# Substitutions in a nanobody against an adenine-specific DNA methyltransferase

A glutamate on a helix marked the centre of an acidic site on the target, a site-specific, adenine-specific DNA methyltransferase. Further glutamates, a glycine-rich loop and the C-terminal tail lay around it. All structures and outcomes here, including every statement about binding, came from computational prediction rather than measurement.

Target: MKYMGSKNKYAKEILPIILKDRKPGQYYVEPFVGGFNLIDKVSGNRIANDSNKYLIELFRAIQQGWIPPESIDEETYNDIKFNKDNYPPYLVGFVGFGCSFGGVFFAGYARGDSNKGHKRNYCLESRSNILNQRIGLQNIVINNLDYRHLIIPENSIIYCDPPYQGTKSYSDKFDNNIFWNWIIELAEGGGHTVFVSEYNAPEEYFECVWSKEVIVNIDNNRKSKREIEKLFIYNPI

Starting nanobody: QVQLQESGGGLVQAGGSLRLSCAASGSISSDSTVTWYRQAPGKQREWVATMLESGRLKYASSVEGRFTLSRDNAKNTVYLQMNSLKPEDTAVYYCNLRVGRKRYWGQGTQVTVSS

Modelled complex:
């Protein structure tokens, strides 16, 4: 589903690397699952977690057969945004991520025209995308915890796509130092294979195993900046 | 460079105890991690226990409550106390030391638990 920082467009490149040596029955775990755009493509035993309750309630509802609305007008979008307690959490999640610019939670009602000049229905697009994920979501164990409290089976494959430094959220500011200390301690023992998507990682503990140059638009004048997406593995044995 | 030597393996009856030692020939800083692995014939190497840089201890569920890690900093040695041994604990036990990006392995010590 539409989600800021989604690795969906890289899934075909990074999933073969992440899953290369996966054993039968081995858990695949995403502590920062976001829009479920990688885990929905992984077979077998899977655990998903995110701290955003609206995001998690959305994907739980989709697992259980909930069908998102075909359209949401801007007045309804804003009413949900400012009166979240009056709406089901899964609808708040769908509208807040799927109907917002860039998949940023309630960052603004998404609108625009298609390449053919028709008005785009971003709600309908997000509905179609998440319904296409539904089969891949079945049997995922879904959690809504702080990542530090997630119970991870021993000998798991763990993929982390944490929030990038410098982005504020309405709920919490992410502390990169706490994350890196946590993931290093987790990876040292338990028999885990640990991957992290980031721009930089502590070189003492992590090795870059995949990278890709990407172009990011940085202003309204369509000025762009070169960034390098990287996949890191914890020091392989 | 650091060389590791495991010792303390042997033959023991089920329910018995052994104490494995992982001794380093060079200085081990407090910024190192020590991990025990084991490998039975025809099986994959499996994680047993880890002593982190912080001193935090982790154990595989199959050994938790029976095995205990400790260290003697003066001797540059980490110990694995193995109590209530079972036939399924039969394996070659390996010590791994990680210091930064460098890893050191011992040659292993055989543990055999008879029924």
């Amino acid at each position: 589903m539409k989600y800021m920082g989604s690795k969906n467009k890289y899934a075909k490149e990074i999933l073969p690397i992440i899953l290369k040596d996966r054993k039968p029955g081995q858990y695949y775990v995403e502590p920062f699952v976001g829009g479920f755009n990688l885990i929905d493509k992984v077979s077998g035993n899977r655990i998903a977690n995110d701290s955003n309750k609206y995001l998690i309630e959305l994907f739980r509802a989709i697992q259980q057969g909930w069908i998102p609305p075909e359209s949401i007008d801007e007045e309804t979008y804003n009413d949900i945004k400012f009166n979240k307690d009056n709406y089901p959490p899964y609808l708040v999640g769908f509208v807040g991520f799927g109907c917002s610019f860039g998949g940023v939670f309630f960052a603004g009602y998404a609108r625009g025209d298609s390449n053919k000049g028709h008005k785009r229905n971003y709600c309908l697009e997000s509905r179609s995308n998440i319904l296409n994920q539904r089969i891949g979501l079945q049997n995922i164990v879904i959690n809504n915890l702080d990542y530090r409290h997630l119970i991870i089976p021993e000998n798991s494959i763990i993929y982390c796509d944490p929030p990038y430094q410098g982005t504020k959220s309405y709920s919490d500011k992410f502390d990169n130092n706490i994350f890196w200390n946590w993931i290093i301690e987790l990876a040292e023992g338990g028999g885990h294979t640990v991957f992290v998507s980031e721009y930089n990682a502590p070189e003492e503990y992590f090795e870059c195993v995949w990278s890709k140059e990407v172009i990011v638009n940085i202003d309204n004048n369509r000025k762009s900046k070169r960034e390098i997406e990287k996949l890191f593995i914890y020091n392989p044995i | 460079q650091v060389q590791l030597q495991e010792s303390g393996g042997g033959l023991v009856q089920a329910g018995g105890s052994l104490r494995l030692s992982c001794a380093a020939s060079g200085s081990i800083s407090s910024d190192s991690t020590v991990t025990w692995y084991r490998q039975a014939p025809g099986k994959q190497r499996e994680w047993v226990a880890t002593m982190l840089e912080s001193g935090r201890l982790k154990y595989a569920s199959s050994v938790e409550g029976r095995f205990t890690l400790s260290r003697d900093n003066a001797k540059n040695t980490v110990y694995l106390q193995m109590n209530s041994l079972k036939p399924e604990d039969t394996a070659v036990y390996y010590c791994n030391l990680r210091v930064g990006r460098k890893r050191y392995w011992g040659q292993g010590t055989q543990v055999t638990v008879s029924s």

Numbering is sequential along each chain, not by an antibody scheme. Residues numbered above 150 belong to the target, and the rest to the binder unless stated.

Initially, the binder's Thr33 and Arg98 engaged that central glutamate, Glu188. CDR2 covered Glu185, CDR3 reached Glu203 and the tail, and Trp47 lay on Gly189–Gly191. Each variant was built from and compared with the best design so far, called the reference.

## 1. Positions 53 and 56

Changing glutamate 53 to arginine and arginine 56 to glutamate left the ranking about the same, so the starting design stayed the reference. Neither new CDR2 residue held a steady contact. Relief of the repulsion between Glu53 and Glu188 may have been offset by losses, including Glu53's hydrogen bond to Tyr205 and Arg56's salt bridge to Glu185.

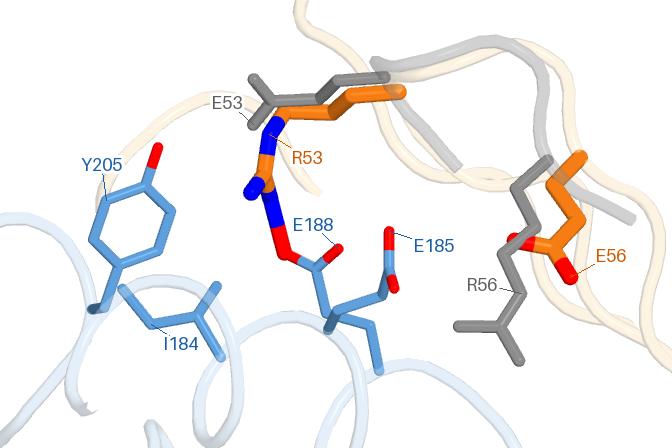
Glutamate 53 to arginine and arginine 56 to glutamate near Ile184, Glu185, Glu188 and Tyr205, with old side chains gray, new ones orange and target residues blue. Dashes in these pictures mark polar contacts in a single prediction; the text goes by what most predictions agree on, which may be fewer bonds.

## 2. Positions 52 and 100

Substituting leucine 52 to serine and glycine 100 to arginine was predicted to strengthen binding, and this variant became the reference. Leu52 had rested against Glu185 and Glu188, whereas Ser52 hydrogen-bonded to Glu185, as Ser54 now did too. A small hydroxyl plausibly suited these carboxylates better than a hydrocarbon. Arg100 in CDR3 only grazed Glu204 and Asn235, like the glycine, although its charge may have helped.

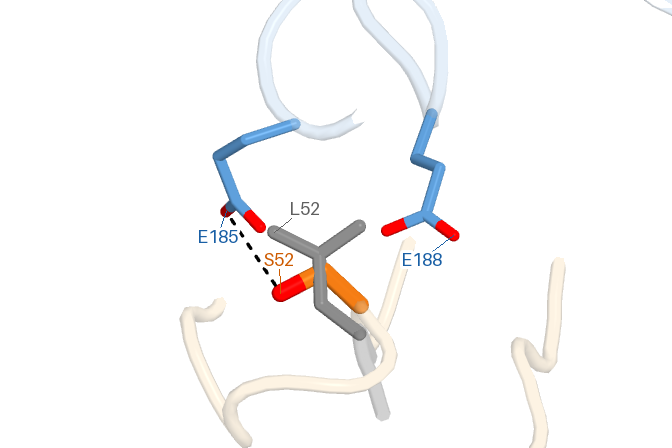
Leucine 52 to serine beside the target's Glu185 and Glu188.

## 3. Positions 52, 53 and 56

The variant with serine 52 to methionine, glutamate 53 to leucine and arginine 56 to lysine scored far below the reference. Met52 and Leu53 offered nonpolar contact in place of hydrogen bonds to Glu185, Glu188 and Tyr205. Ser54 and Lys58 also lost their bonds to Glu185. A new salt bridge from Lys56 to Glu185 apparently could not compensate.

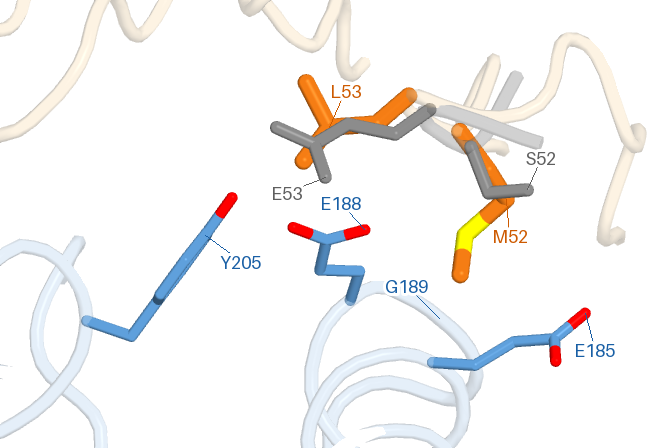
Glutamate 53 to leucine and serine 52 to methionine, with Glu185, Glu188, Gly189 and Tyr205.

## 4. Positions 52, 100 and 103

Serine 52 to proline, arginine 100 to phenylalanine and arginine 103 to glutamate were together predicted to destabilize the complex greatly. The nanobody could not be placed reliably, leaving the cause uncertain. Proline lacked the hydroxyl that had bonded Glu185, and CDR3 became less positive, losing the arginine that had met Asn235 and Ile237.

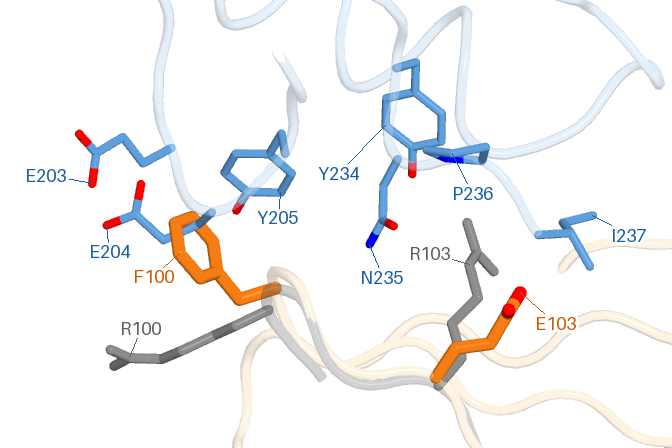
Arginine 103 to glutamate and arginine 100 to phenylalanine, overlaid on the earlier pose near Glu203–Tyr205 and Tyr234–Ile237.

## 5. Positions 52, 53 and 103

Combining serine 52 to leucine, glutamate 53 to isoleucine and arginine 103 to leucine was expected to reduce affinity sharply. Leu52 only brushed Glu185, and Ile53 found no lasting partner. Leu103 touched Pro236 but gave up the arginine's hydrogen bond to the Asn235 backbone. These aliphatic side chains could not replace the polar contacts they removed.

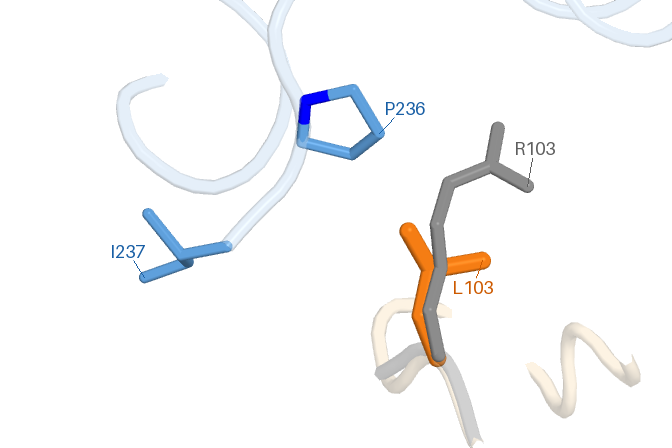
Arginine 103 to leucine near Pro236 and Ile237, with the old binder overlaid on the new pose.

## 6. Positions 50, 54 and 100

With threonine 50 to arginine, serine 54 to glycine and arginine 100 to lysine, the design ranked far worse. No dependable binding mode emerged. Thr50 in CDR2 had sat against Gly189, where arginine may have been too bulky, and glycine removed the hydroxyl that had bonded Glu185.

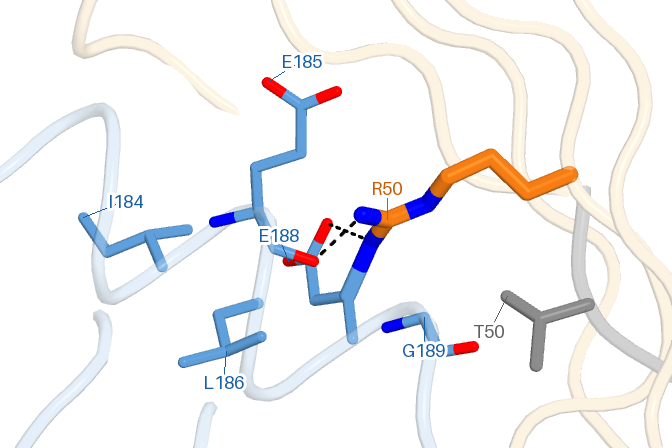
Threonine 50 to arginine beside Ile184, Glu185, Leu186, Glu188 and Gly189.

## 7. Positions 33 and 54

Threonine 33 to alanine, paired with serine 54 to threonine, was predicted to weaken binding greatly. Alanine in CDR1 could not keep Thr33's hydrogen bond to Glu188, while Thr54 added a methyl group to a residue that had bonded Glu185. The modelled placement was too uncertain to show which mattered.

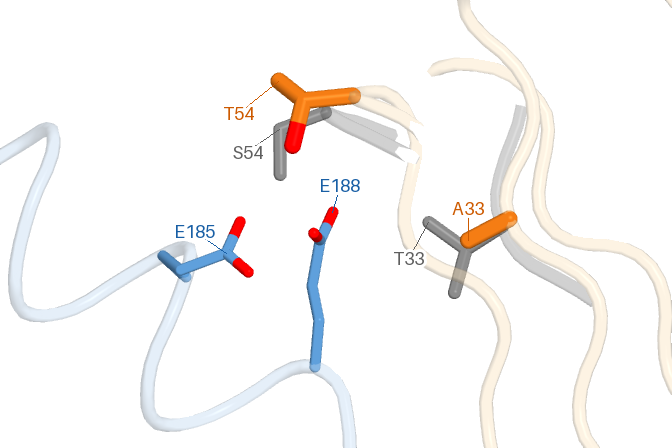
Serine 54 to threonine and threonine 33 to alanine, overlaid on the earlier pose near Glu185 and Glu188.

## 8. Positions 54 and 103

The pair serine 54 to asparagine and arginine 103 to glutamine scored below the reference. The nanobody adopted a different pose, in which neither amide had a stable partner. Although both could form hydrogen bonds, they did not reproduce Ser54's link to Glu185 or Arg103's contacts with Asn235 and Ile237.

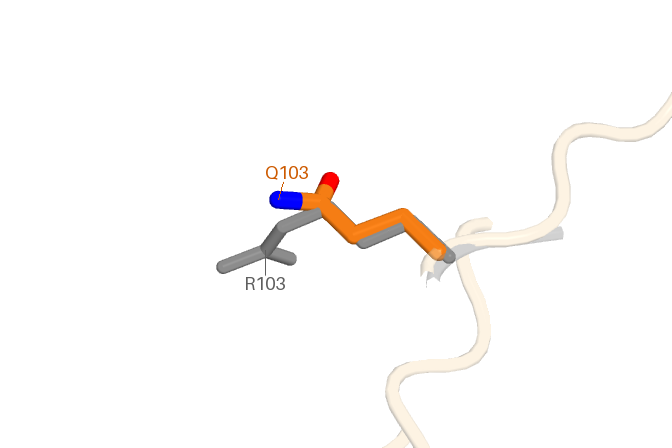
Arginine 103 to glutamine, with the old binder overlaid on the new pose and no target residue close enough to draw.

## 9. Positions 52, 54 and 59

Introducing serine 52 to aspartate, serine 54 to histidine and tyrosine 59 to tryptophan was expected to reduce affinity substantially. The pose shifted, both serine bonds to Glu185 disappeared, and Asp52 lay near Glu188, a probable source of repulsion. His54 merely skimmed Tyr205. Trp59, replacing a CDR2 residue with no steady contact, made only a glancing approach to Glu154.

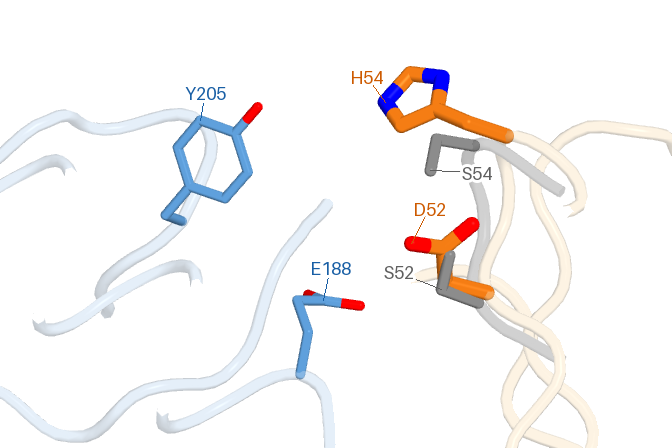
Serine 52 to aspartate and serine 54 to histidine near Glu188 and Tyr205, with the old binder overlaid on the new pose.

## 10. Positions 58, 98 and 100

A variant carrying lysine 58 to glycine, arginine 98 to lysine and arginine 100 to tyrosine ranked far worse. Its position on the target was unresolved. Lys58 had formed a salt bridge with Glu185 and bonded the helix backbone, neither possible without its side chain. Lysine at 98 kept the charge but may not have matched arginine's contacts with Glu188, Tyr205 and Tyr234.

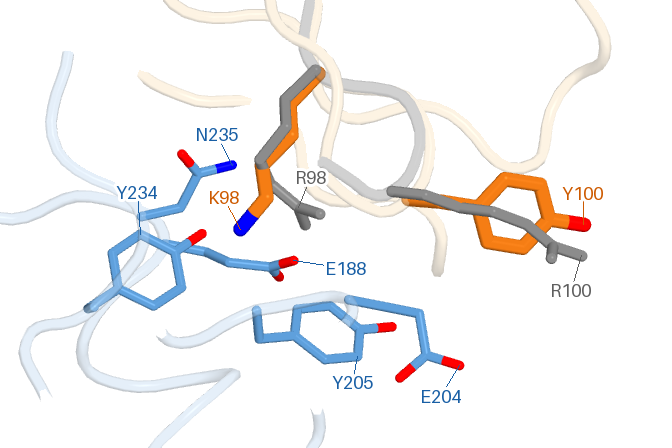
Arginine 98 to lysine and arginine 100 to tyrosine, overlaid on the earlier pose near Glu188, Glu204, Tyr205, Tyr234 and Asn235.

## 11. Positions 52, 54 and 56

Serine 52 to histidine, serine 54 to arginine and arginine 56 to tyrosine were predicted to destabilize the complex severely. His52 leaned on Glu188 and Tyr56 on Glu185, but Arg54 made no persistent contact despite its complementary charge. The serine hydrogen bonds vanished, as did contacts from Tyr37 and Thr50, suggesting that a bulkier CDR2 seated poorly.

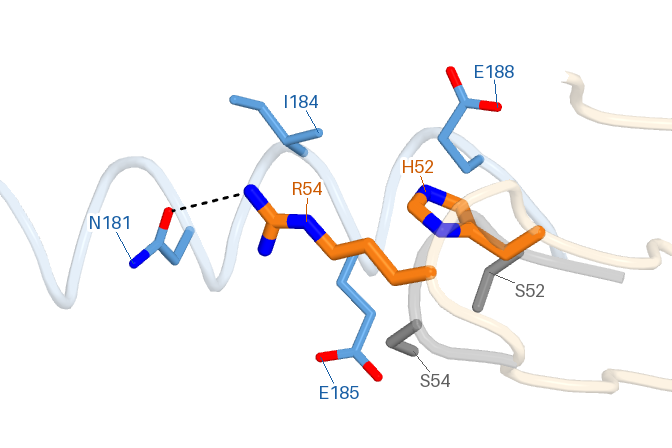
Serine 52 to histidine and serine 54 to arginine, with Asn181, Ile184, Glu185 and Glu188.

## 12. Positions 54 and 100

Changing serine 54 to tryptophan and arginine 100 to serine put the design far below the reference in score. No trustworthy pose was obtained. Possible causes were a large ring replacing the hydroxyl that had bonded Glu185 and the removal of positive charge near Glu204.

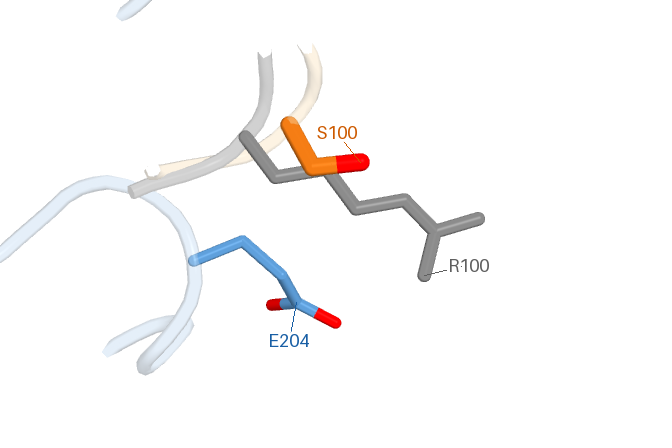
Arginine 100 to serine, overlaid on the earlier pose near Glu204.

## 13. Positions 53 and 100

Glutamate 53 to aspartate with arginine 100 to glutamate was predicted to weaken binding considerably. The shorter Asp53 remained unfavorably close to Glu188 while losing the hydrogen bonds to that residue and Tyr205. Glu100 had no steady partner, and its reversed charge probably suited the acidic surface poorly.

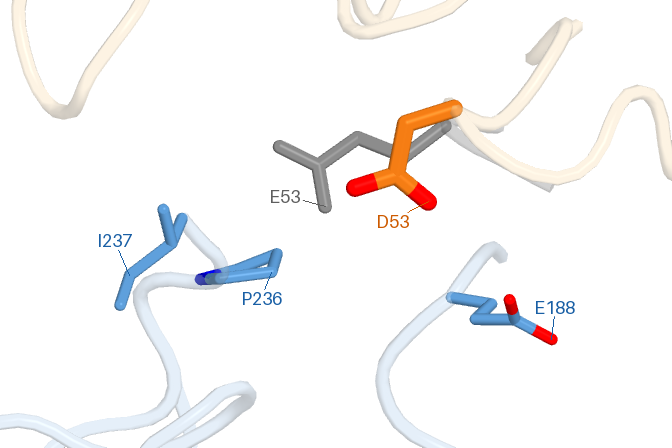
Glutamate 53 to aspartate near Glu188, Pro236 and Ile237, with the old binder overlaid on the new pose.

## 14. Positions 33, 53 and 99

Threonine 33 to alanine, glutamate 53 to arginine and valine 99 to tyrosine were together expected to enhance affinity, giving a new reference. In a shifted pose, Arg53 formed a salt bridge with Glu204, bonded the backbones of Glu204 and Ile237, and touched Pro236. Trp47 and Arg101 gained hydrogen bonds to Asn155 and Asn235, respectively. Ala33 and Ser54 no longer bonded the helix, and position 99 in CDR3 remained without steady contact.

The charge reversal offered a plausible explanation, but Arg53 had found no partner in variant 1, so its value probably depended on context.

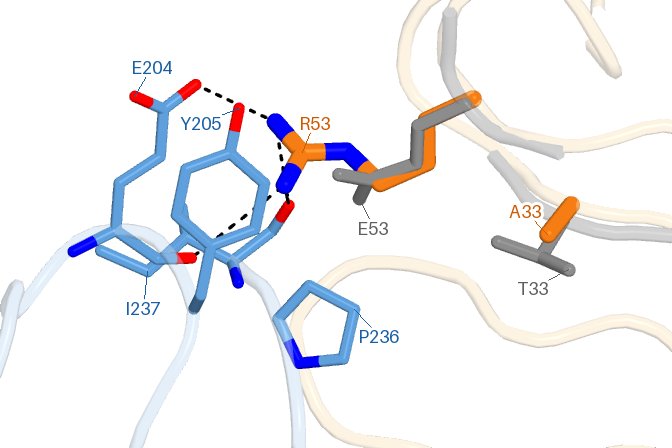
Glutamate 53 to arginine and threonine 33 to alanine near Glu204, Tyr205, Pro236 and Ile237, with the old binder overlaid on the new pose.

## 15. Positions 32, 56 and 103

The combination of serine 32 to isoleucine, arginine 56 to glutamate and arginine 103 to glutamate ranked better and was carried forward as the reference. The substituted residues' own contacts did not explain this. Positions 32 (CDR1) and 103 had no stable partners before or after, and Glu56 traded a salt bridge with Glu185 for likely repulsion.

Elsewhere, Tyr37 met Gly191, Thr50 regained Gly189, and Gln44 bonded the backbone of the target's Pro24. This reseating may have outweighed Arg53's loss of its backbone bonds and Pro236 contact.

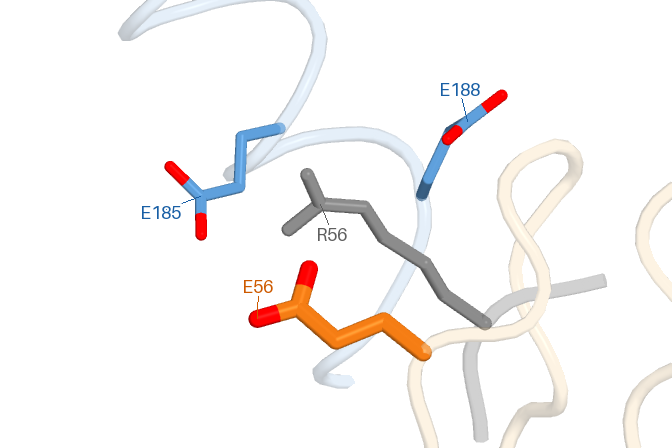
Arginine 56 to glutamate beside Glu185 and Glu188.

## 16. Positions 52 and 53

Serine 52 to arginine and arginine 53 to methionine yielded a variant that scored far below the reference. Ser52 had rested against Glu188; Arg52 added a salt bridge and a backbone hydrogen bond to Glu185. Met53, however, touched only Pro236, giving up the Glu204 salt bridge and contacts with Glu188 and Tyr205. Tyr37 also left Gly191. The placement of the positive charge thus appeared to matter.

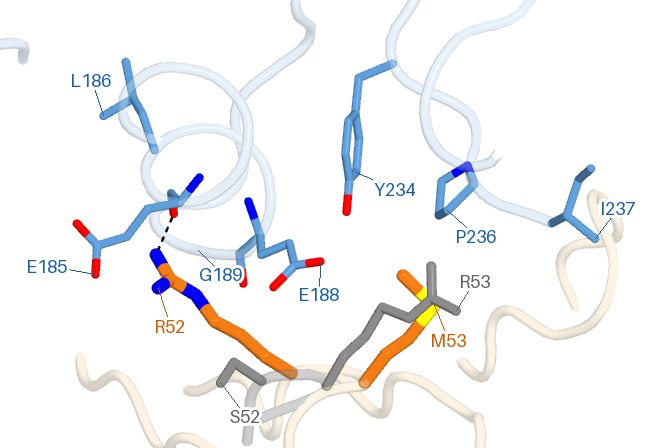
Arginine 53 to methionine and serine 52 to arginine, with Glu185, Leu186, Glu188, Gly189, Tyr234, Pro236 and Ile237.

## Best design and the target's preferences

Variant 15 was the best overall. It ranked far better than the start, had a confidently predicted interface, and accumulated the substitutions of variants 2, 14 and 15.

Final nanobody: QVQLQESGGGLVQAGGSLRLSCAASGSISSDIAVTWYRQAPGKQREWVATMSRSGELKYASSVEGRFTLSRDNAKNTVYLQMNSLKPEDTAVYYCNLRYRRKEYWGQGTQVTVSS

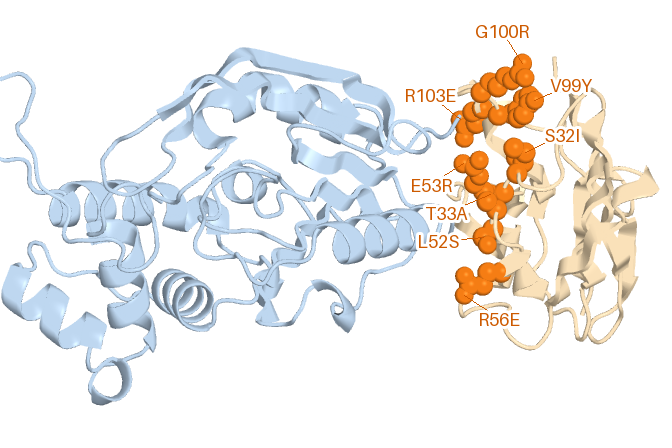
The final complex, with the target pale blue, the binder pale orange and side chains differing from the start as orange spheres.

Because substitutions were always combined, individual preferences remained inferences. The predictions favored a framework seated on the glycine-rich loop, with aromatic Trp47 and Tyr37 joined by the compact Thr50 of CDR2. Polar Gln44 and Ser61 added hydrogen bonds to the target's Pro24 and Glu154.

They also favored long basic side chains in particular places: Arg53 reaching Glu204, Lys58 at the Glu185 backbone, and Arg98 and Arg101 along the tail around Asn235. Positive charge was not required everywhere, since the best design had glutamate at 56 and 103.

Small, polar serine was preferred at 52 and 54, although neither kept its Glu185 hydrogen bond in the final model. Every variant replacing either serine, or Arg100, ranked worse. The predictions therefore argued against bulky or acidic residues at 52, other side chains at 54, nonpolar residues or aspartate at 53, and removal of arginine at 100.